A phenylalanine on a loop, next to a tyrosine, was the most distinctive residue of this site on the target, a MarR family transcriptional regulator from Cytophagales. Nothing was measured experimentally: all structures and binding effects were computational predictions.

Target sequence: MTEQEFTILDELYFLTSYQDLSEAVGLEEAALLNSLKSLLEKKWIRCYKEADQELPYEDTDLEKDYARYYYLASKEGLLKHNQQ

Starting minibinder, 69 residues: QVSLVEKIQIKIYQNHKEGKKSAEEIIEEIKRIIGKAAEFWWNEEDEEEFREDIEAFEPIIEKFLKRLQ

Here is the predicted structure of the unmutated complex.
């Protein structure tokens, strides 16, 4: 787990918009997007179009729509975060 | 794929953010969820899954309580 991934997971205990996440972690946009891709691939976070509409990673278009999504740490992500 | 923990994270936080439930009501709901996870473990005989759920829930409660301060 990278330091950036840890910081992001720490902000995703509850469903969080991209804008709120970006403001909380203070990462450059490219670094945040790359970290979100990595976290999604690892299944440590989940992506939501709306609060009740999760998008599997395969159905996302992160390059285009990442700022329209909401994010949430998964159970696996929280367990990994707690081990740090 | 989506765990009970994750579904409950969304439901509880949204209810609080939308002003539908007080912080006290949300804490009581978290306690009910923990009790439900213990009941599920009893019925499913999966002690490891129950321990994982408790481990995941404790930091969620801590984070929520911090936001109330």

That phenylalanine, target F14, was contacted by Y13 from binder helix 1 and by I60 and F64 from binder helix 3. Salt bridges joined binder E6 to target R46, binder E52 and D53 to target K75, and binder K63 to target D10. Each trial mutated the binder and was compared with the current lead, the best design up to that point.

## Trial 1: K63F

K63F was inferior by the score. Binder K63 had formed a salt bridge with target D10 and a hydrogen bond to its backbone, while resting against target Y13. Phenylalanine can make neither polar bond, a plausible cause, although the mutant could not be placed reliably on the target.

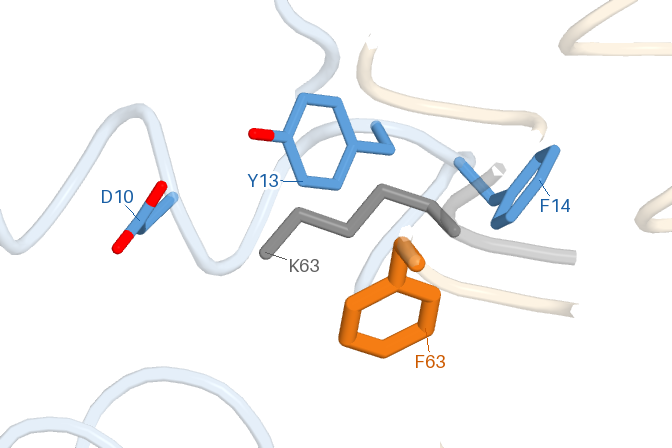
K63F near target D10, Y13 and F14, with the old side chain gray, the new one orange and target residues blue. The close-ups each come from a single predicted structure, whose polar contacts are dashed; only those that persist from model to model count as bonds in the text.

## Trial 2: E6R

E6R made the design far less likely to bind, by the model. Binder E6 had paired with target R46 and hydrogen-bonded to the backbone of target K75. No dependable complex emerged, but in this background a positive charge near those basic residues may have been disruptive.

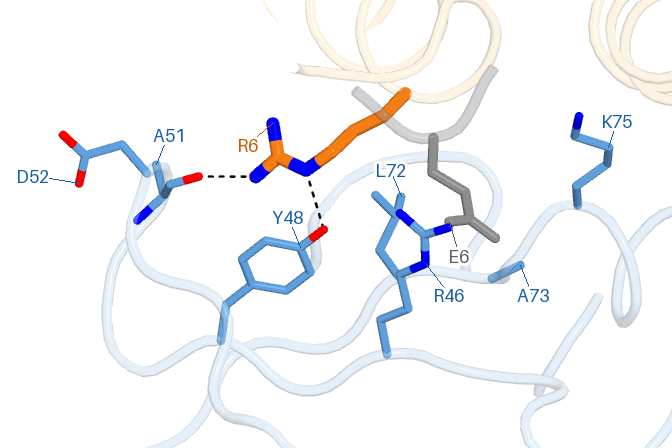
E6R with target R46, Y48, L72 and K75.

## Trial 3: E49M

By the score, E49M was inferior to the starting design. Binder E49, on helix 3, had only grazed target K75, and the mutant's placement was uncertain. So faint a contact explained little, though longer-range attraction to the lysine may have mattered.

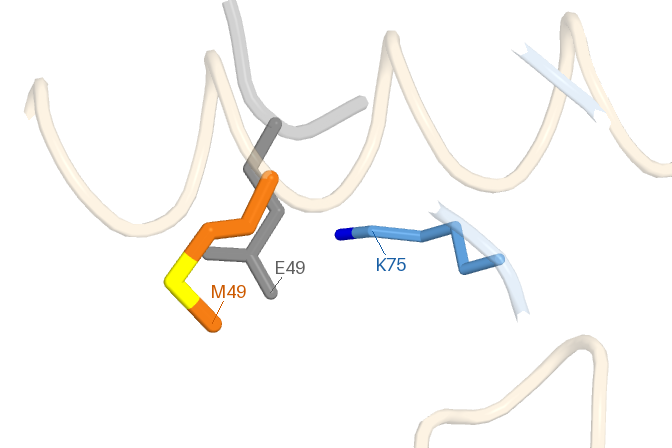
E49M beside target K75.

## Trial 4: H16M/I60L

H16M/I60L was superior by the score and became the current lead. Binder position 16, on helix 1, made no lasting contact before or after. Binder L60 stayed against target Y13 and F14 but lost target L78.

Elsewhere, binder I12 replaced binder Y13 against target F14, binder E49 and D53 gained contacts with target K75, and binder Q1 lost its hydrogen bond to target R46. The interface may have settled into a better fit, but neither mutation could be credited alone.

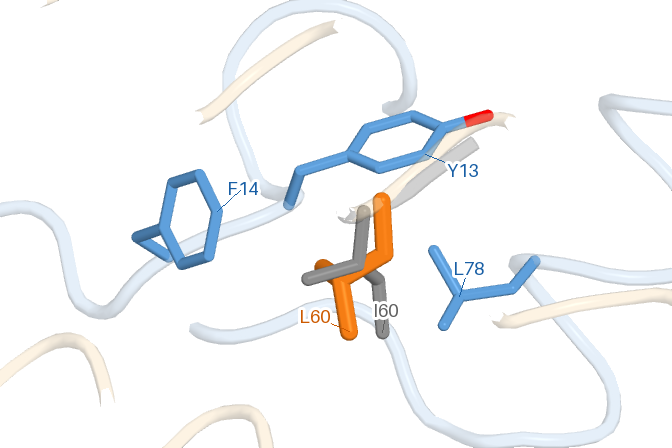
I60L with target Y13, F14 and L78.

## Trial 5: E52Y/D53Q

With E52Y/D53Q, binding was far less likely, by the model. Both acids on binder helix 3 had formed salt bridges with target K75, and E52 had also touched target L79. The mutant had no trustworthy pose; neutralizing both partners of the lysine was a reasonable, unproven explanation.

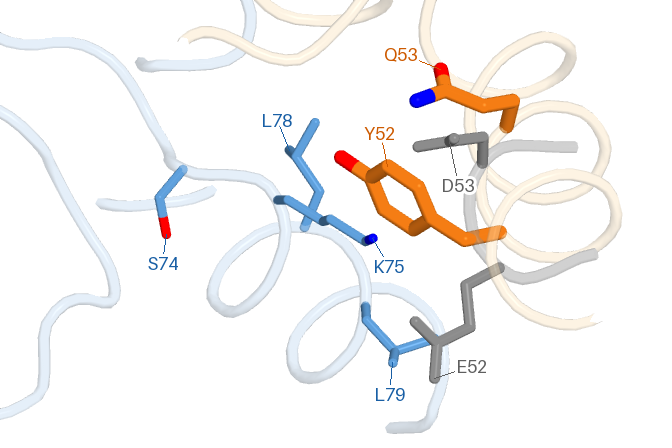
E52Y/D53Q near target S74, K75, L78 and L79.

## Trial 6: E6A/I10L

E6A/I10L, both on helix 1, made binding more likely, by the model, and the pair was carried forward. Binder A6 gave up the salt bridge to target R46 and the hydrogen bond to target K75, so these appeared dispensable here. Binder L10 kept target Y48 and L72 and added target L15.

Binder L60 also regained target L78, while binder S3 and D53 stopped packing against target K75. Better nonpolar packing may have outweighed the losses, though the mutations were not tested separately.

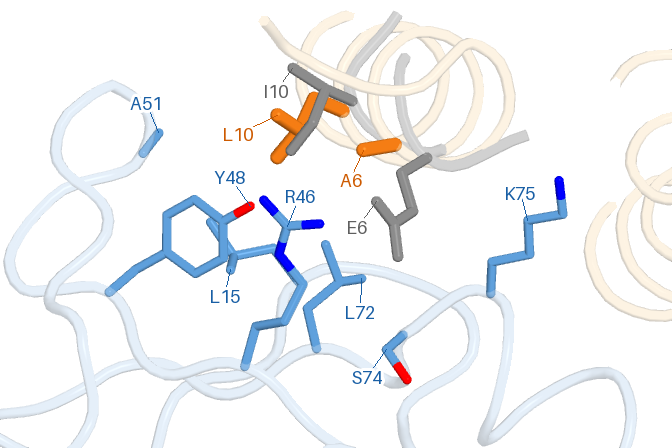
E6A/I10L with target L15, R46, Y48, L72 and K75.

## Trial 7: P59I

P59I proved superior by the score and joined the current lead. On binder helix 3, proline had contacted only target Y13, whereas isoleucine also reached target L78 and N82. Binder E49 lost its backbone hydrogen bond to target K75. The larger hydrophobic side chain probably covered this patch better, and restoring the backbone NH that proline lacks may have helped the helix.

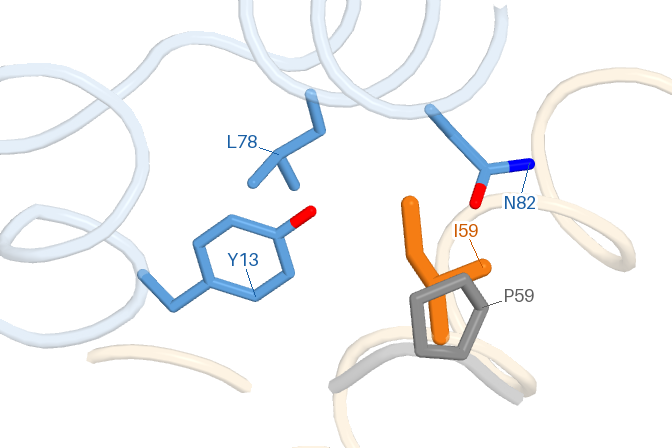
P59I among target Y13, L78 and N82.

## Trial 8: V5D/I59E

V5D/I59E was far inferior by the score. Binder V5, on helix 1, had lain against target K75, and binder I59 against target Y13, L78 and N82. The model could not position the mutant with confidence. Burying a carboxylate costs it favorable contact with water, a penalty that could have applied at either position.

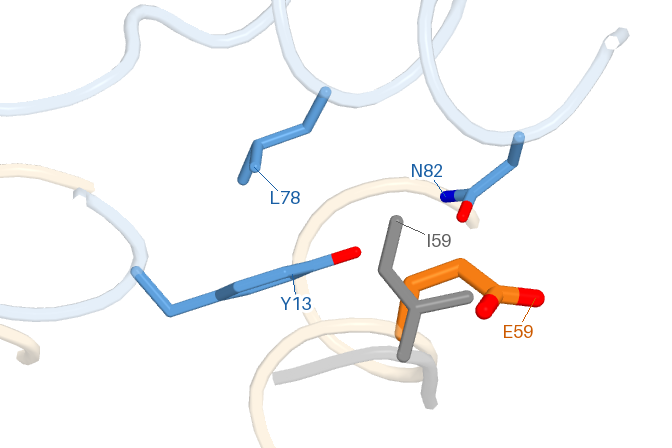
I59E near target Y13, L78 and N82.

## Trial 9: E58K

E58K left the design about as likely to bind, by the model, and was not kept. Neither side chain at this helix 3 position engaged the target consistently, which probably explained why reversing the charge mattered so little.

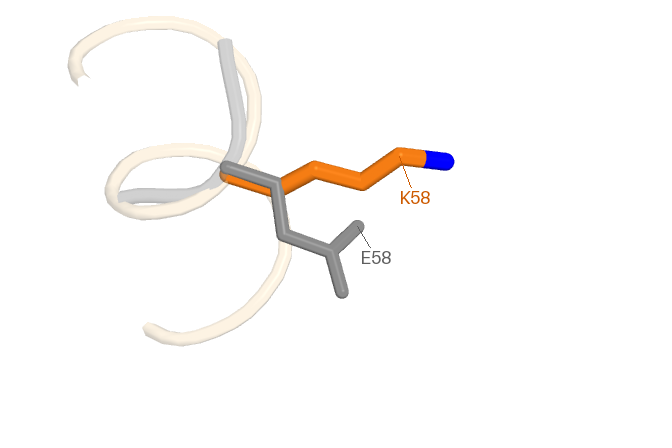
E58K, with no target residue close enough to draw.

## Trial 10: Y13P/F64L

By the model, Y13P/F64L was far less likely to bind. Binder position 13 switched from target L15 to target F14, while binder L64 only skimmed that ring and binder M16 lost the contact it had by then made with it. Proline may have distorted helix 1, the smaller leucine may have left F14 poorly covered, or both.

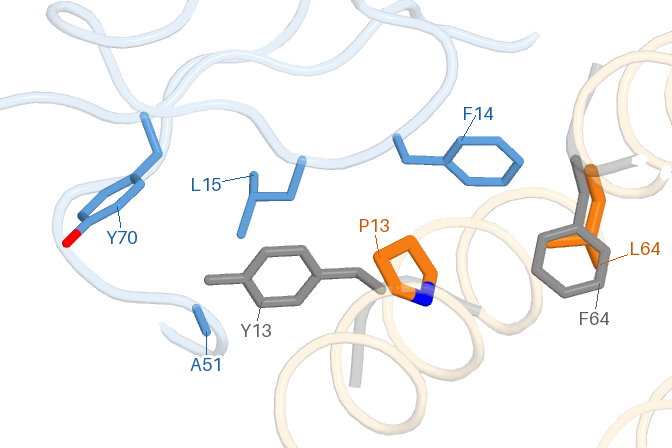
Y13P/F64L with target F14, L15, A51 and Y70.

## Trial 11: E52F/L60V

E52F/L60V was comparable by the score, so the current lead stood. Binder F52 kept target L79 but lost target K75, salt bridge included. The shorter binder V60 held target F14 but no longer reached target Y13 or L78. The contacts did not explain why these losses were tolerated.

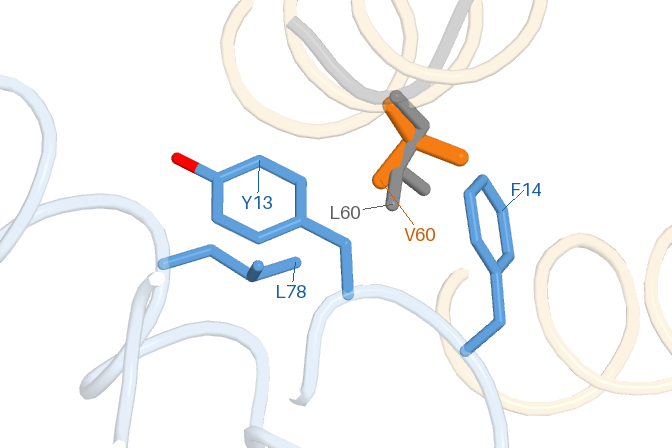
L60V beside target Y13, F14 and L78.

## Trial 12: E52Q/F64M

E52Q/F64M was more likely to bind, by the model, and became the current lead. Binder Q52 still lay against target K75 and L79, without the salt bridge, and binder M64 preserved the contact with target F14. Glutamine keeps glutamate's reach, and flexible methionine may have fitted the ring better, but no new contact accounted for the gain or singled out either mutation.

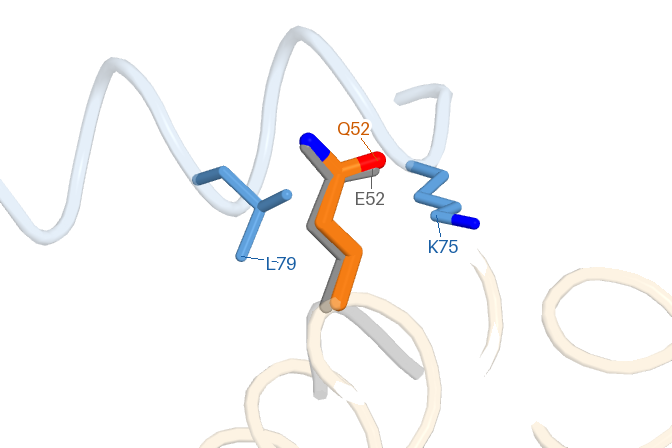
E52Q with target K75 and L79.

## Trial 13: A6R/Y13T

A6R/Y13T came out about level by the score and was not adopted. Binder A6 had only brushed target Y48; R6 packed against it and formed a salt bridge with target E54, but sat near the like charge of target R46. Binder T13 kept target L15 and added a hydrogen bond to its backbone, and binder E55 gained one to target N82.

Attraction and repulsion may have offset each other. The contrast with trial 2 suggested that arginine's effect at position 6 depended on the surrounding design and the residue it replaced.

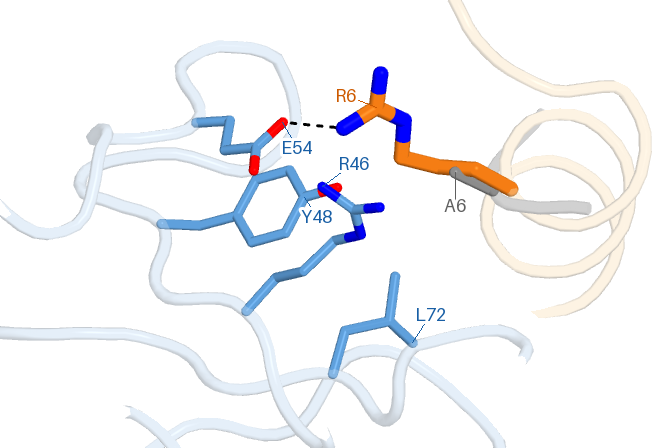
A6R among target R46, Y48, E54 and L72.

## Trial 14: K63R

With K63R, binding was about equally likely, by the model, and lysine stayed. Arginine retained both polar bonds to target D10 and the packing against target Y13 and F14, though it no longer packed against D10. Together with trial 1, this suggested that either long, positive side chain could serve.

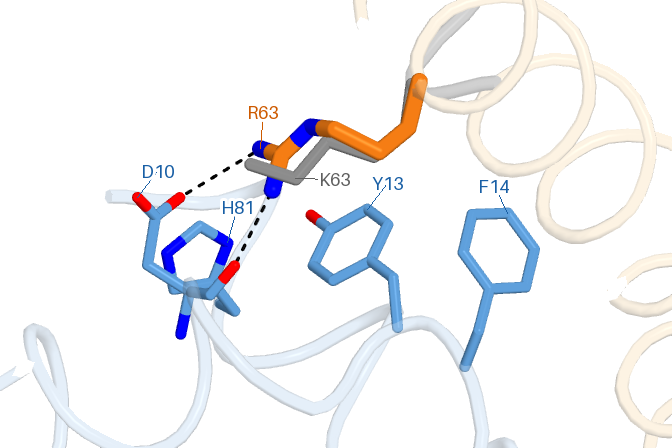
K63R near target D10, Y13, F14 and H81.

## Trial 15: E25Q/I33M

E25Q/I33M roughly tied the current lead by the score and was set aside. Both positions lay on binder helix 2 and had no persistent target contact before or after, consistent with the small effect.

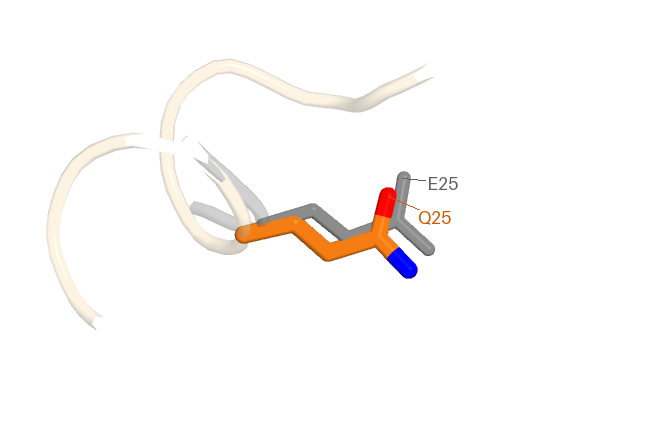
E25Q, with no target residue near enough to show.

## Trial 16: L10V/I59K

L10V/I59K left the design less likely to bind, by the model. Binder V10 lost leucine's contact with target L15, and binder K59 kept target N82 but lost target Y13 and L78. Binder Q52 also came away from target K75. Reduced hydrophobic packing was the likely cause, with each mutation's share unknown.

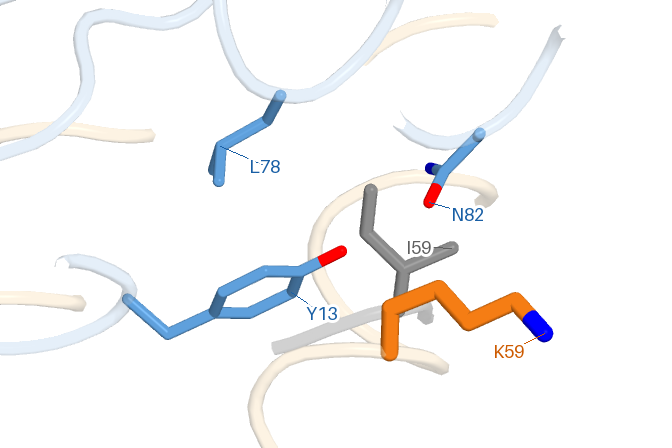
I59K with target Y13, L78 and N82.

## Trial 17: Y13T

Y13T alone was roughly equivalent by the score and was not retained. As in trial 13, threonine kept the contact with target L15 and hydrogen-bonded to its backbone; binder L10 also regained target Y48. The new bond may simply have replaced one to water, bringing little net benefit.

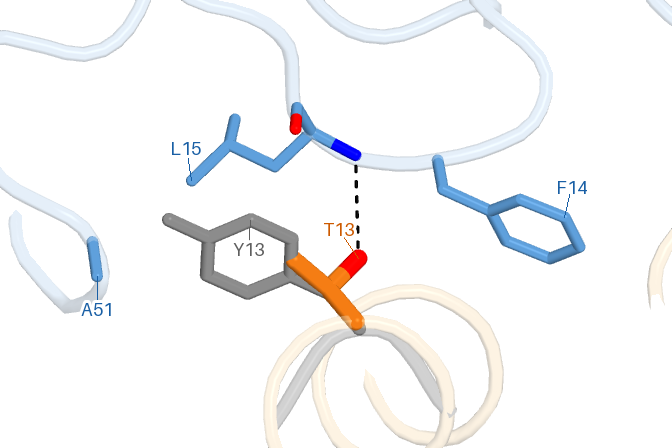
Y13T beside target F14, L15 and A51.

## The resulting design

The best design overall came from trial 12 and carried E6A/I10L/H16M/E52Q/P59I/I60L/F64M. It was far superior to the start by the score, and its interface was predicted with confidence.

Final sequence: QVSLVAKIQLKIYQNMKEGKKSAEEIIEEIKRIIGKAAEFWWNEEDEEEFRQDIEAFEILIEKMLKRLQ

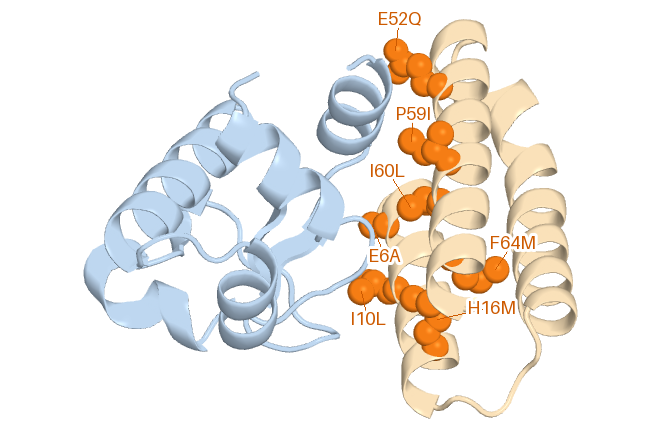
The whole final complex, with the target pale blue, the binder pale orange and side chains that differ from the start as orange spheres.

The predictions favored hydrophobic cover for the target loop bearing Y13, F14 and L15. Binder I12, M16, L60 and M64 surrounded F14, binder L10 and Y13 met L15, and binder I59 spanned target Y13, L78 and N82. Isoleucine at 59 was the only improvement isolated by a single mutation.

Around that patch, they favored lysine or arginine at binder 63 for target D10, and retaining the acids at binder 49 and 53 near target K75, although D53 was never changed alone. Binder 52 could be neutral and binder 6 small. Binder Q9 and R67 hydrogen-bonded to the target backbone but went untested.

The predictions disfavored phenylalanine at binder 63, methionine at 49 and, in the starting background, arginine at 6. On the weaker evidence of paired mutations, they also argued against neutralizing 52 and 53 together, charges at 5 and 59, valine at 10, and proline at 13 combined with leucine at 64.